The target is a Cu-Zn superoxide dismutase from an unclassified Paenibacillus: MTTTRKLFLCLCLGWTCMGGFDFCVSAQALGNSNQKLALEIPLQNTTGSIIGRAHLSQTAEGVKIRVQAAGLSPGLHGIHFHEKGSCVGPDFTSAGAHFNPFGKQHGLANPLGYHSGDLPNLVVNSEGQANMEMVSKAITLQRDQPGSLIRPEGLSLIIHEQEDDLRTDPTGNSGNRVACGVVK

The starting design is a 71-residue minibinder: DTGWLTFEYGGFDIRTEVRIDDEVRVIPSRRGPLVFRRRRLSDDEYEYEFRYPSPPDGSADDFVARLRLRR

Folding the sequences together gives this model.
């Protein structure tokens, strides 16, 4: 069933396609569950001031995450989705642990990793600013899947003070949480 | 003036904004410095290089992204 619709699209490409008539398409292939969603997430620092935002959008390649922020120390900062949609300063412990619906260890470089909420380090320039896009295949904005960021309890996006070593479970030694935004 | 460096790391497609007028930028990291280098190719064309060091455990190679901009 799932491949038959693709085979009809191959009629445009040659004679070897098995003809599923005009089943291309659209909503029924994967479309009803593959809506284009976008979220804008304000990011607050430990004193509650808004220092930036994250924009999330569903693409065919995964979830695109654009982070724009200021007032951060220059260098690399760990950044992760956390399991609870609560940003109570100053320490943001209310956000809980990294979002990890598949029970993996922390770290993009960990053979037993990685958390669905794990991301590459955020790059902050010498002026304390970040403007960075990442595409994650480990998460989705489509509902009703373990890796979905769209959950009744919400999630949070957290920037850490220190660089994530990309290896050490459970946090990559990323240090304190310095910015937080609720994903709803 | 700003531009975008694009690269892949850890299976993630990444873009980060850089300032075009920087000749060399070095940002400390645990794995060594991040290096942004500008090189003039002609009177009105520049090449930018970004180097991201490998993790110390050898799980990925160094990677280098290059961007050409015409002013």

The site centers on a target strand whose N131, E133 and V135 form backbone hydrogen bonds with the binder's second strand. Beside it lie the target's largely nonpolar L108, Y114, L119, P120 and M132, while nearby loops present L76, S126, E127, E163 and R167. All structures and changes in binding described here are computed, not measured.

The starting design is the first reference. The first mutant changes I to T at position 14, E to T at 17 and R to Q at 30. In the binder's second strand, I14 rests on target P120 and M132, and E17 hydrogen-bonds to target N131; loop residue R30 bonds to target Q162, E163 and N173. Predicted binding is reduced. No reliable pose emerges, and the loss cannot be assigned to any one replacement.

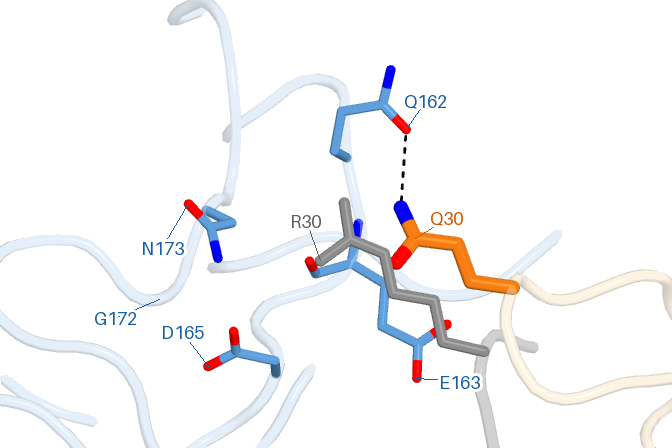
R to Q at position 30 near target Q162, E163 and N173, with the old side chain gray, the new one orange and target residues blue. The close-ups each come from a single predicted structure, whose polar contacts are dashed; the text follows the consensus of the predictions, so the two can differ.

The next mutant changes S to T at position 29, a loop residue lying against target L76. Predicted binding is essentially unchanged, so the reference stays. Threonine keeps the contact, and a shift brings binder P53 to target L76 and binder P56 to target D165, without evident benefit.

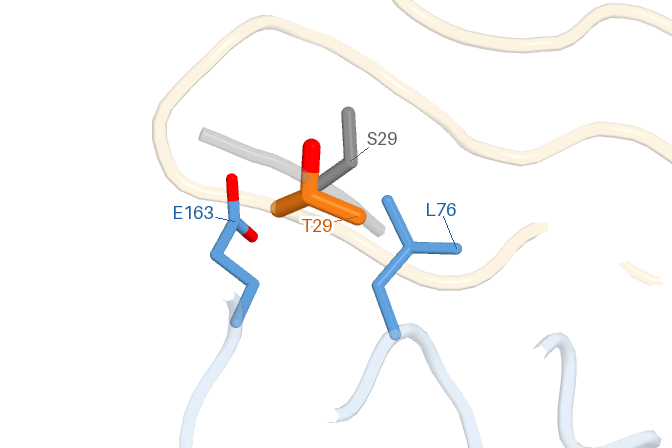
S to T at position 29, with target L76 and E163.

In the third strand, R to L at position 25 replaces a residue hydrogen-bonded to target S126. Computed binding holds about level, and the replacement is not kept. Leucine finds no lasting partner in the shifted pose, suggesting that the bond contributes little.

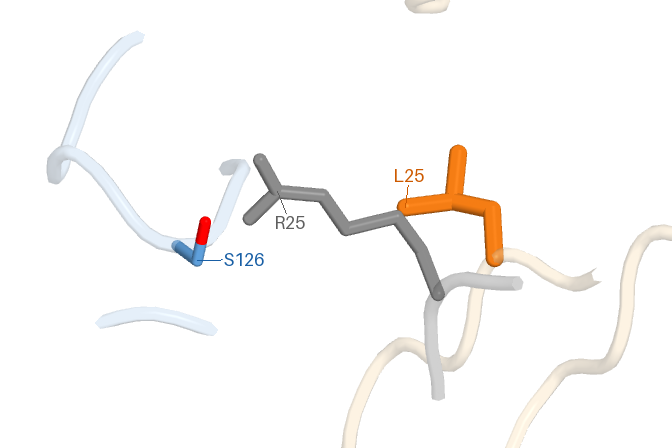
R to L at position 25, with target S126.

Another mutant combines I to Y at position 14, E to D at 17 and R to M at 25. The old residues meet target P120 and M132, N131, and S126, respectively. The modelled interface deteriorates. The binder cannot be placed with confidence; tyrosine may crowd the isoleucine's site, but the other replacements could equally be responsible.

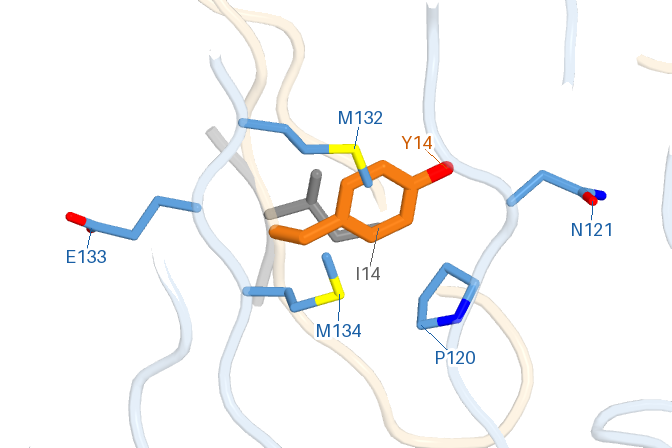
I to Y at position 14, with target P120, M132 and their neighbors.

Next come R to V at position 38, a fourth-strand residue without steady target contact, and D to N at 57, a loop residue salt-bridged to target R167. Predicted binding is greatly improved, and this mutant becomes the reference. The binder adopts a different pose in which neither new residue consistently touches the target. Removing the charges may favor that arrangement, but direct contacts do not explain the gain.

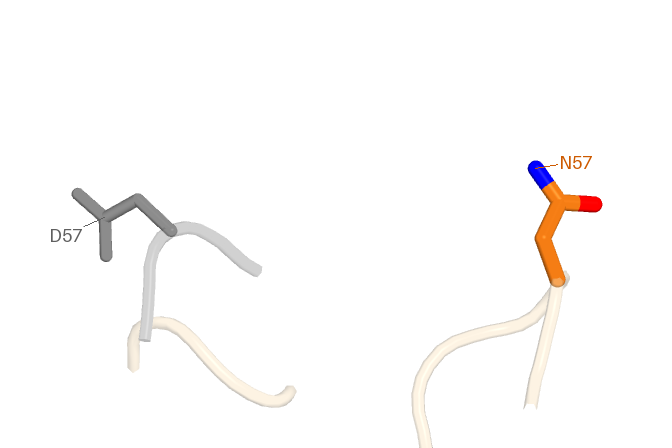
D to N at position 57, with the old binder laid onto the new pose and no target residue close enough to draw.

The following mutant changes D to P at position 13, R to E at 25 and S to P at 54. Binder D13 pairs with the backbone of target V135, R25 now rests on target L76, and loop residue S54 has no steady partner. Computed binding goes up, and all three replacements are carried forward. P13 preserves the backbone bond, and E25 stays on L76 despite the like charge of target E163 nearby; a shift takes binder F12 off V135. The prolines may help by stiffening the chain, although neither is tested alone.

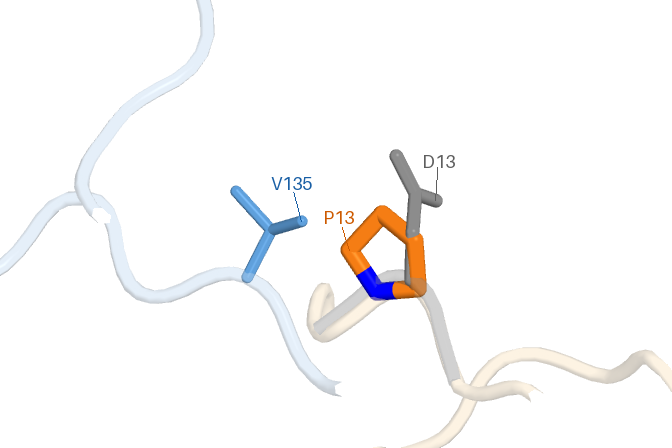
D to P at position 13, with target V135.

On this reference, R to H at position 15 joins E to D at both 17 and 25. Binder R15 pairs with the backbone of target E133 and salt-bridges its side chain, while E17 bonds to target N131 and E25 touches target L76. The modelled interaction gets much weaker. No dependable pose is found; the shorter side chains may fail to reach their partners.

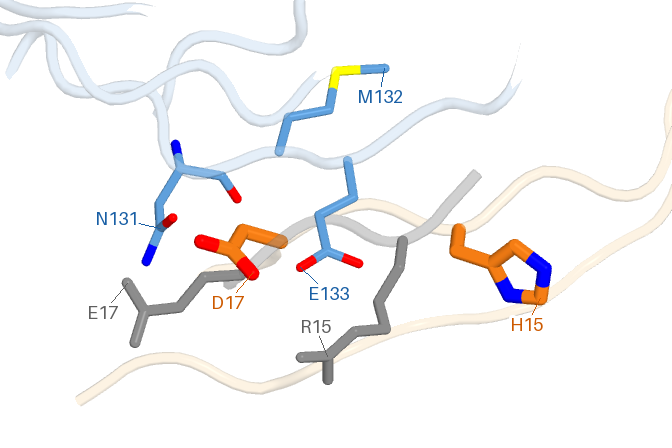
R to H at position 15 and E to D at 17, laid onto the earlier pose beside target N131, M132 and E133.

In the first strand, W to Q at position 4 replaces a ring lying against target N131. Computed binding goes down sharply. The pose becomes uncertain, but this lone replacement shows that the prediction depends on tryptophan, perhaps because its broad ring covers the target strand or supports the binder's fold.

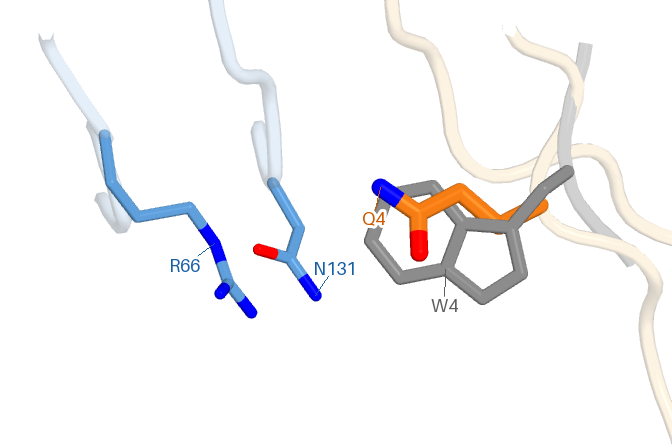
W to Q at position 4, laid onto the earlier pose beside target R66 and N131.

The next mutant changes R to H at position 19 and D to S at 22. Second-strand R19 forms a salt bridge with target E127, and loop residue D22 hydrogen-bonds to target S126. Predicted binding is greatly reduced. In the shifted pose, H19 only grazes target N125 and E127, and S22 has no stable contact. Losing these polar links to the target loop is the likely cause.

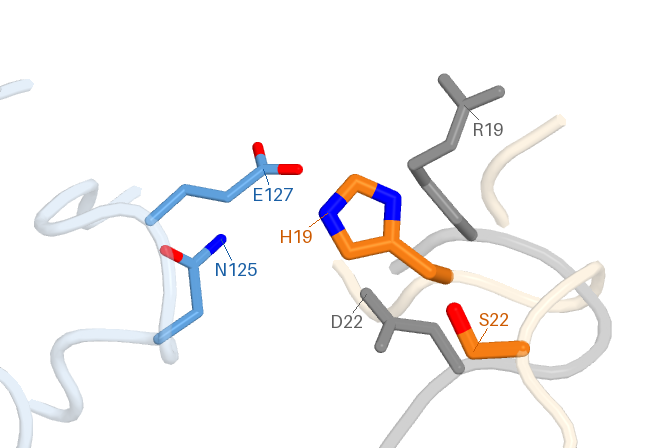
R to H at position 19 and D to S at 22 near target N125 and E127, with the old binder laid onto the new pose.

Along the second strand, F to A at position 12 accompanies T to M at 16 and E to L at 17. Binder F12 sits among target L108, Y114, L119, P120 and S136, T16 touches target V123 and M132, and E17 bonds to target N131. The combination is expected to hurt badly. It yields no trustworthy pose. Alanine would leave much of the nonpolar patch uncovered, though its share of the loss is unknown.

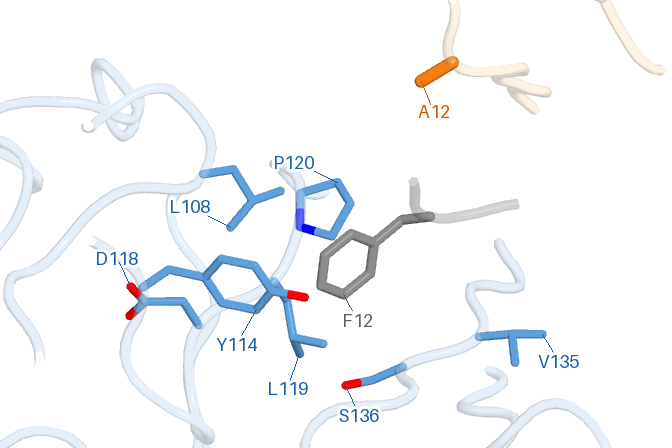
F to A at position 12, laid onto the earlier pose beside target L108, Y114, L119 and P120.

S to T at position 29 now returns, with the serine only brushing target E163. The modelled interface improves, making this mutant the reference. The pose shifts and threonine has no persistent target contact, so its branched side chain may act through the shape of the loop. A replacement that is neutral in one background can thus matter in another.

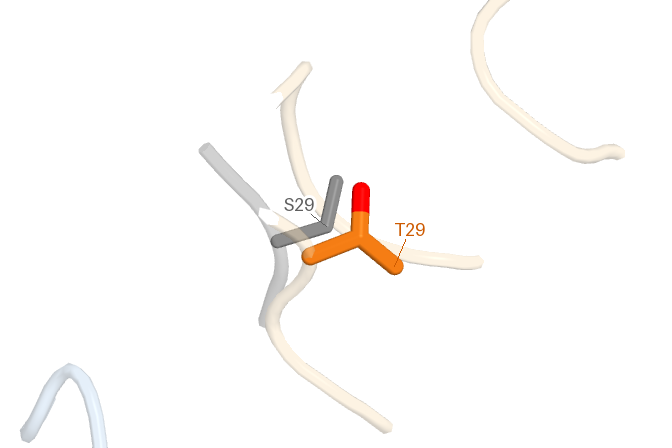
S to T at position 29, with no target residue close enough to draw.

Another mutant changes F to Y at position 7, T to L at 16 and V to E at 26. First-strand F7 has no steady partner, T16 meets target V123 and M132, and third-strand V26 also touches V123. Computed binding goes down. In a different pose, binder L16 retains both partners and Y7 grazes them, but E26 leaves V123. A carboxylate probably suits this nonpolar spot poorly.

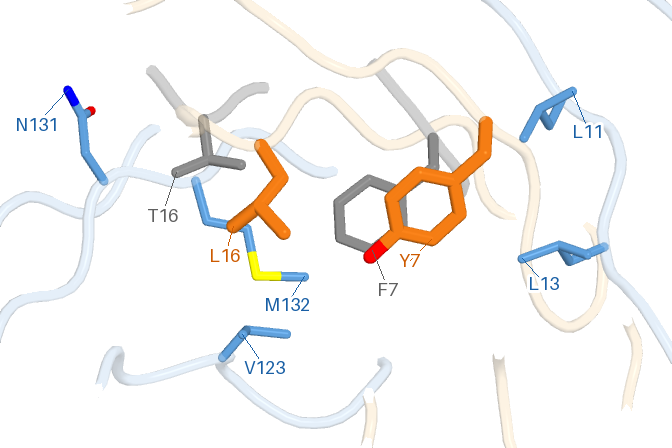
T to L at position 16 and F to Y at 7 near target V123, N131 and M132, with the old binder laid onto the new pose.

T to L at position 16 and V to E at 26, both at residues touching target V123, are next combined with D to R at 22, which replaces a partner of target S126. The modelled interaction gets weaker. The pose again differs: R22 forms a salt bridge with target E127, L16 keeps its contacts, and E26 has no steady one. The shared replacements are the natural suspects, but neither is isolated.

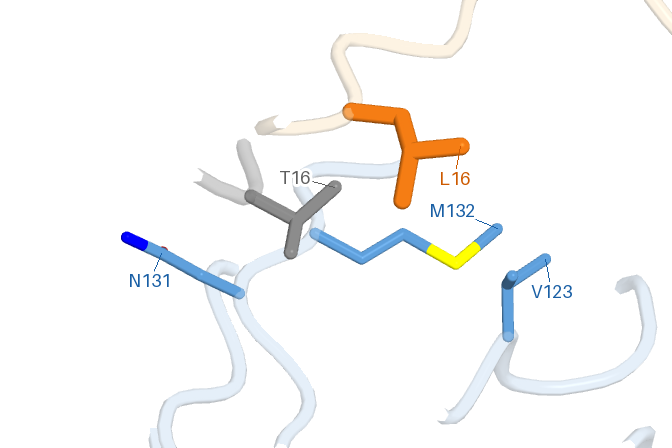
T to L at position 16 near target V123, N131 and M132, with the old binder laid onto the new pose.

F to W at position 12 enlarges the ring seated among target L108, Y114, L119, P120 and S136. Predicted binding is reduced. Tryptophan keeps these partners and adds target V135, but binder Y9 loses target L108 and binder V24 loses target V123. The larger ring seems to fit only by displacing the binder.

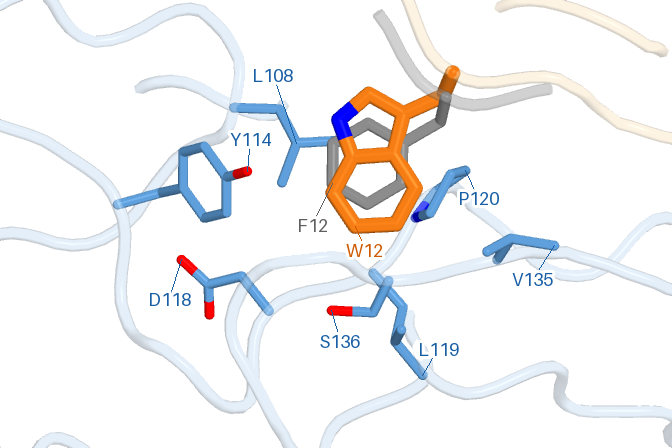
F to W at position 12 near target L108, Y114, P120 and V135, with the old binder laid onto the new pose.

A further mutant combines T to L at position 16, Y to V at 48 and Y to L at 52. Binder T16 touches target V123 and M132; the tyrosines, in the fifth strand and a loop, lack steady target contacts. The modelled interface deteriorates. L16 keeps its partners in a different pose, and L52 skims V123. Every mutant carrying L16 changes pose and loses ground, suggesting that leucine is too bulky here, although it never appears alone.

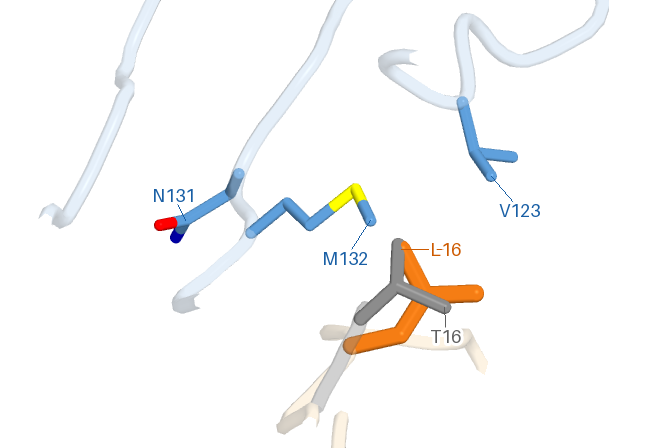
T to L at position 16, with target V123, N131 and M132.

The best design overall carries P13, E25, T29, V38, P54 and N57, and has a confidently modelled interface and greatly improved predicted binding relative to the start: DTGWLTFEYGGFPIRTEVRIDDEVEVIPTRRGPLVFRVRRLSDDEYEYEFRYPPPPNGSADDFVARLRLRR

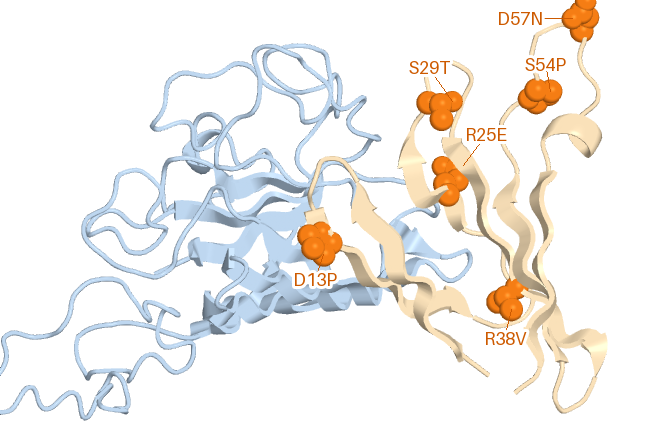
The whole final complex, with the target pale blue, the binder pale orange and side chains that differ from the start as orange spheres.

For this target, the predictions favor a binder strand whose positions 13, 15 and 17 pair with the backbone of target V135, E133 and N131. Proline is accommodated at 13, arginine at 15 complements E133, and glutamate at 17 hydrogen-bonds to N131. Single replacements support tryptophan over glutamine at 4 and phenylalanine over tryptophan at 12. Combined replacements more tentatively support isoleucine at 14, compact threonine at 16 and valine at 26 against target P120, V123 and M132, and aspartate at 22 for target S126. Binder Y9, V24, E25 and P28 extend the packing.

Away from steady contact, the predictions favor T29 in the later background, and V38 together with N57. They disfavor enlarging the ring at 12 and, less certainly, adding bulk at 14 or 16, placing a negative charge at 26, or shortening the polar side chains at 15, 17, 19 and 22.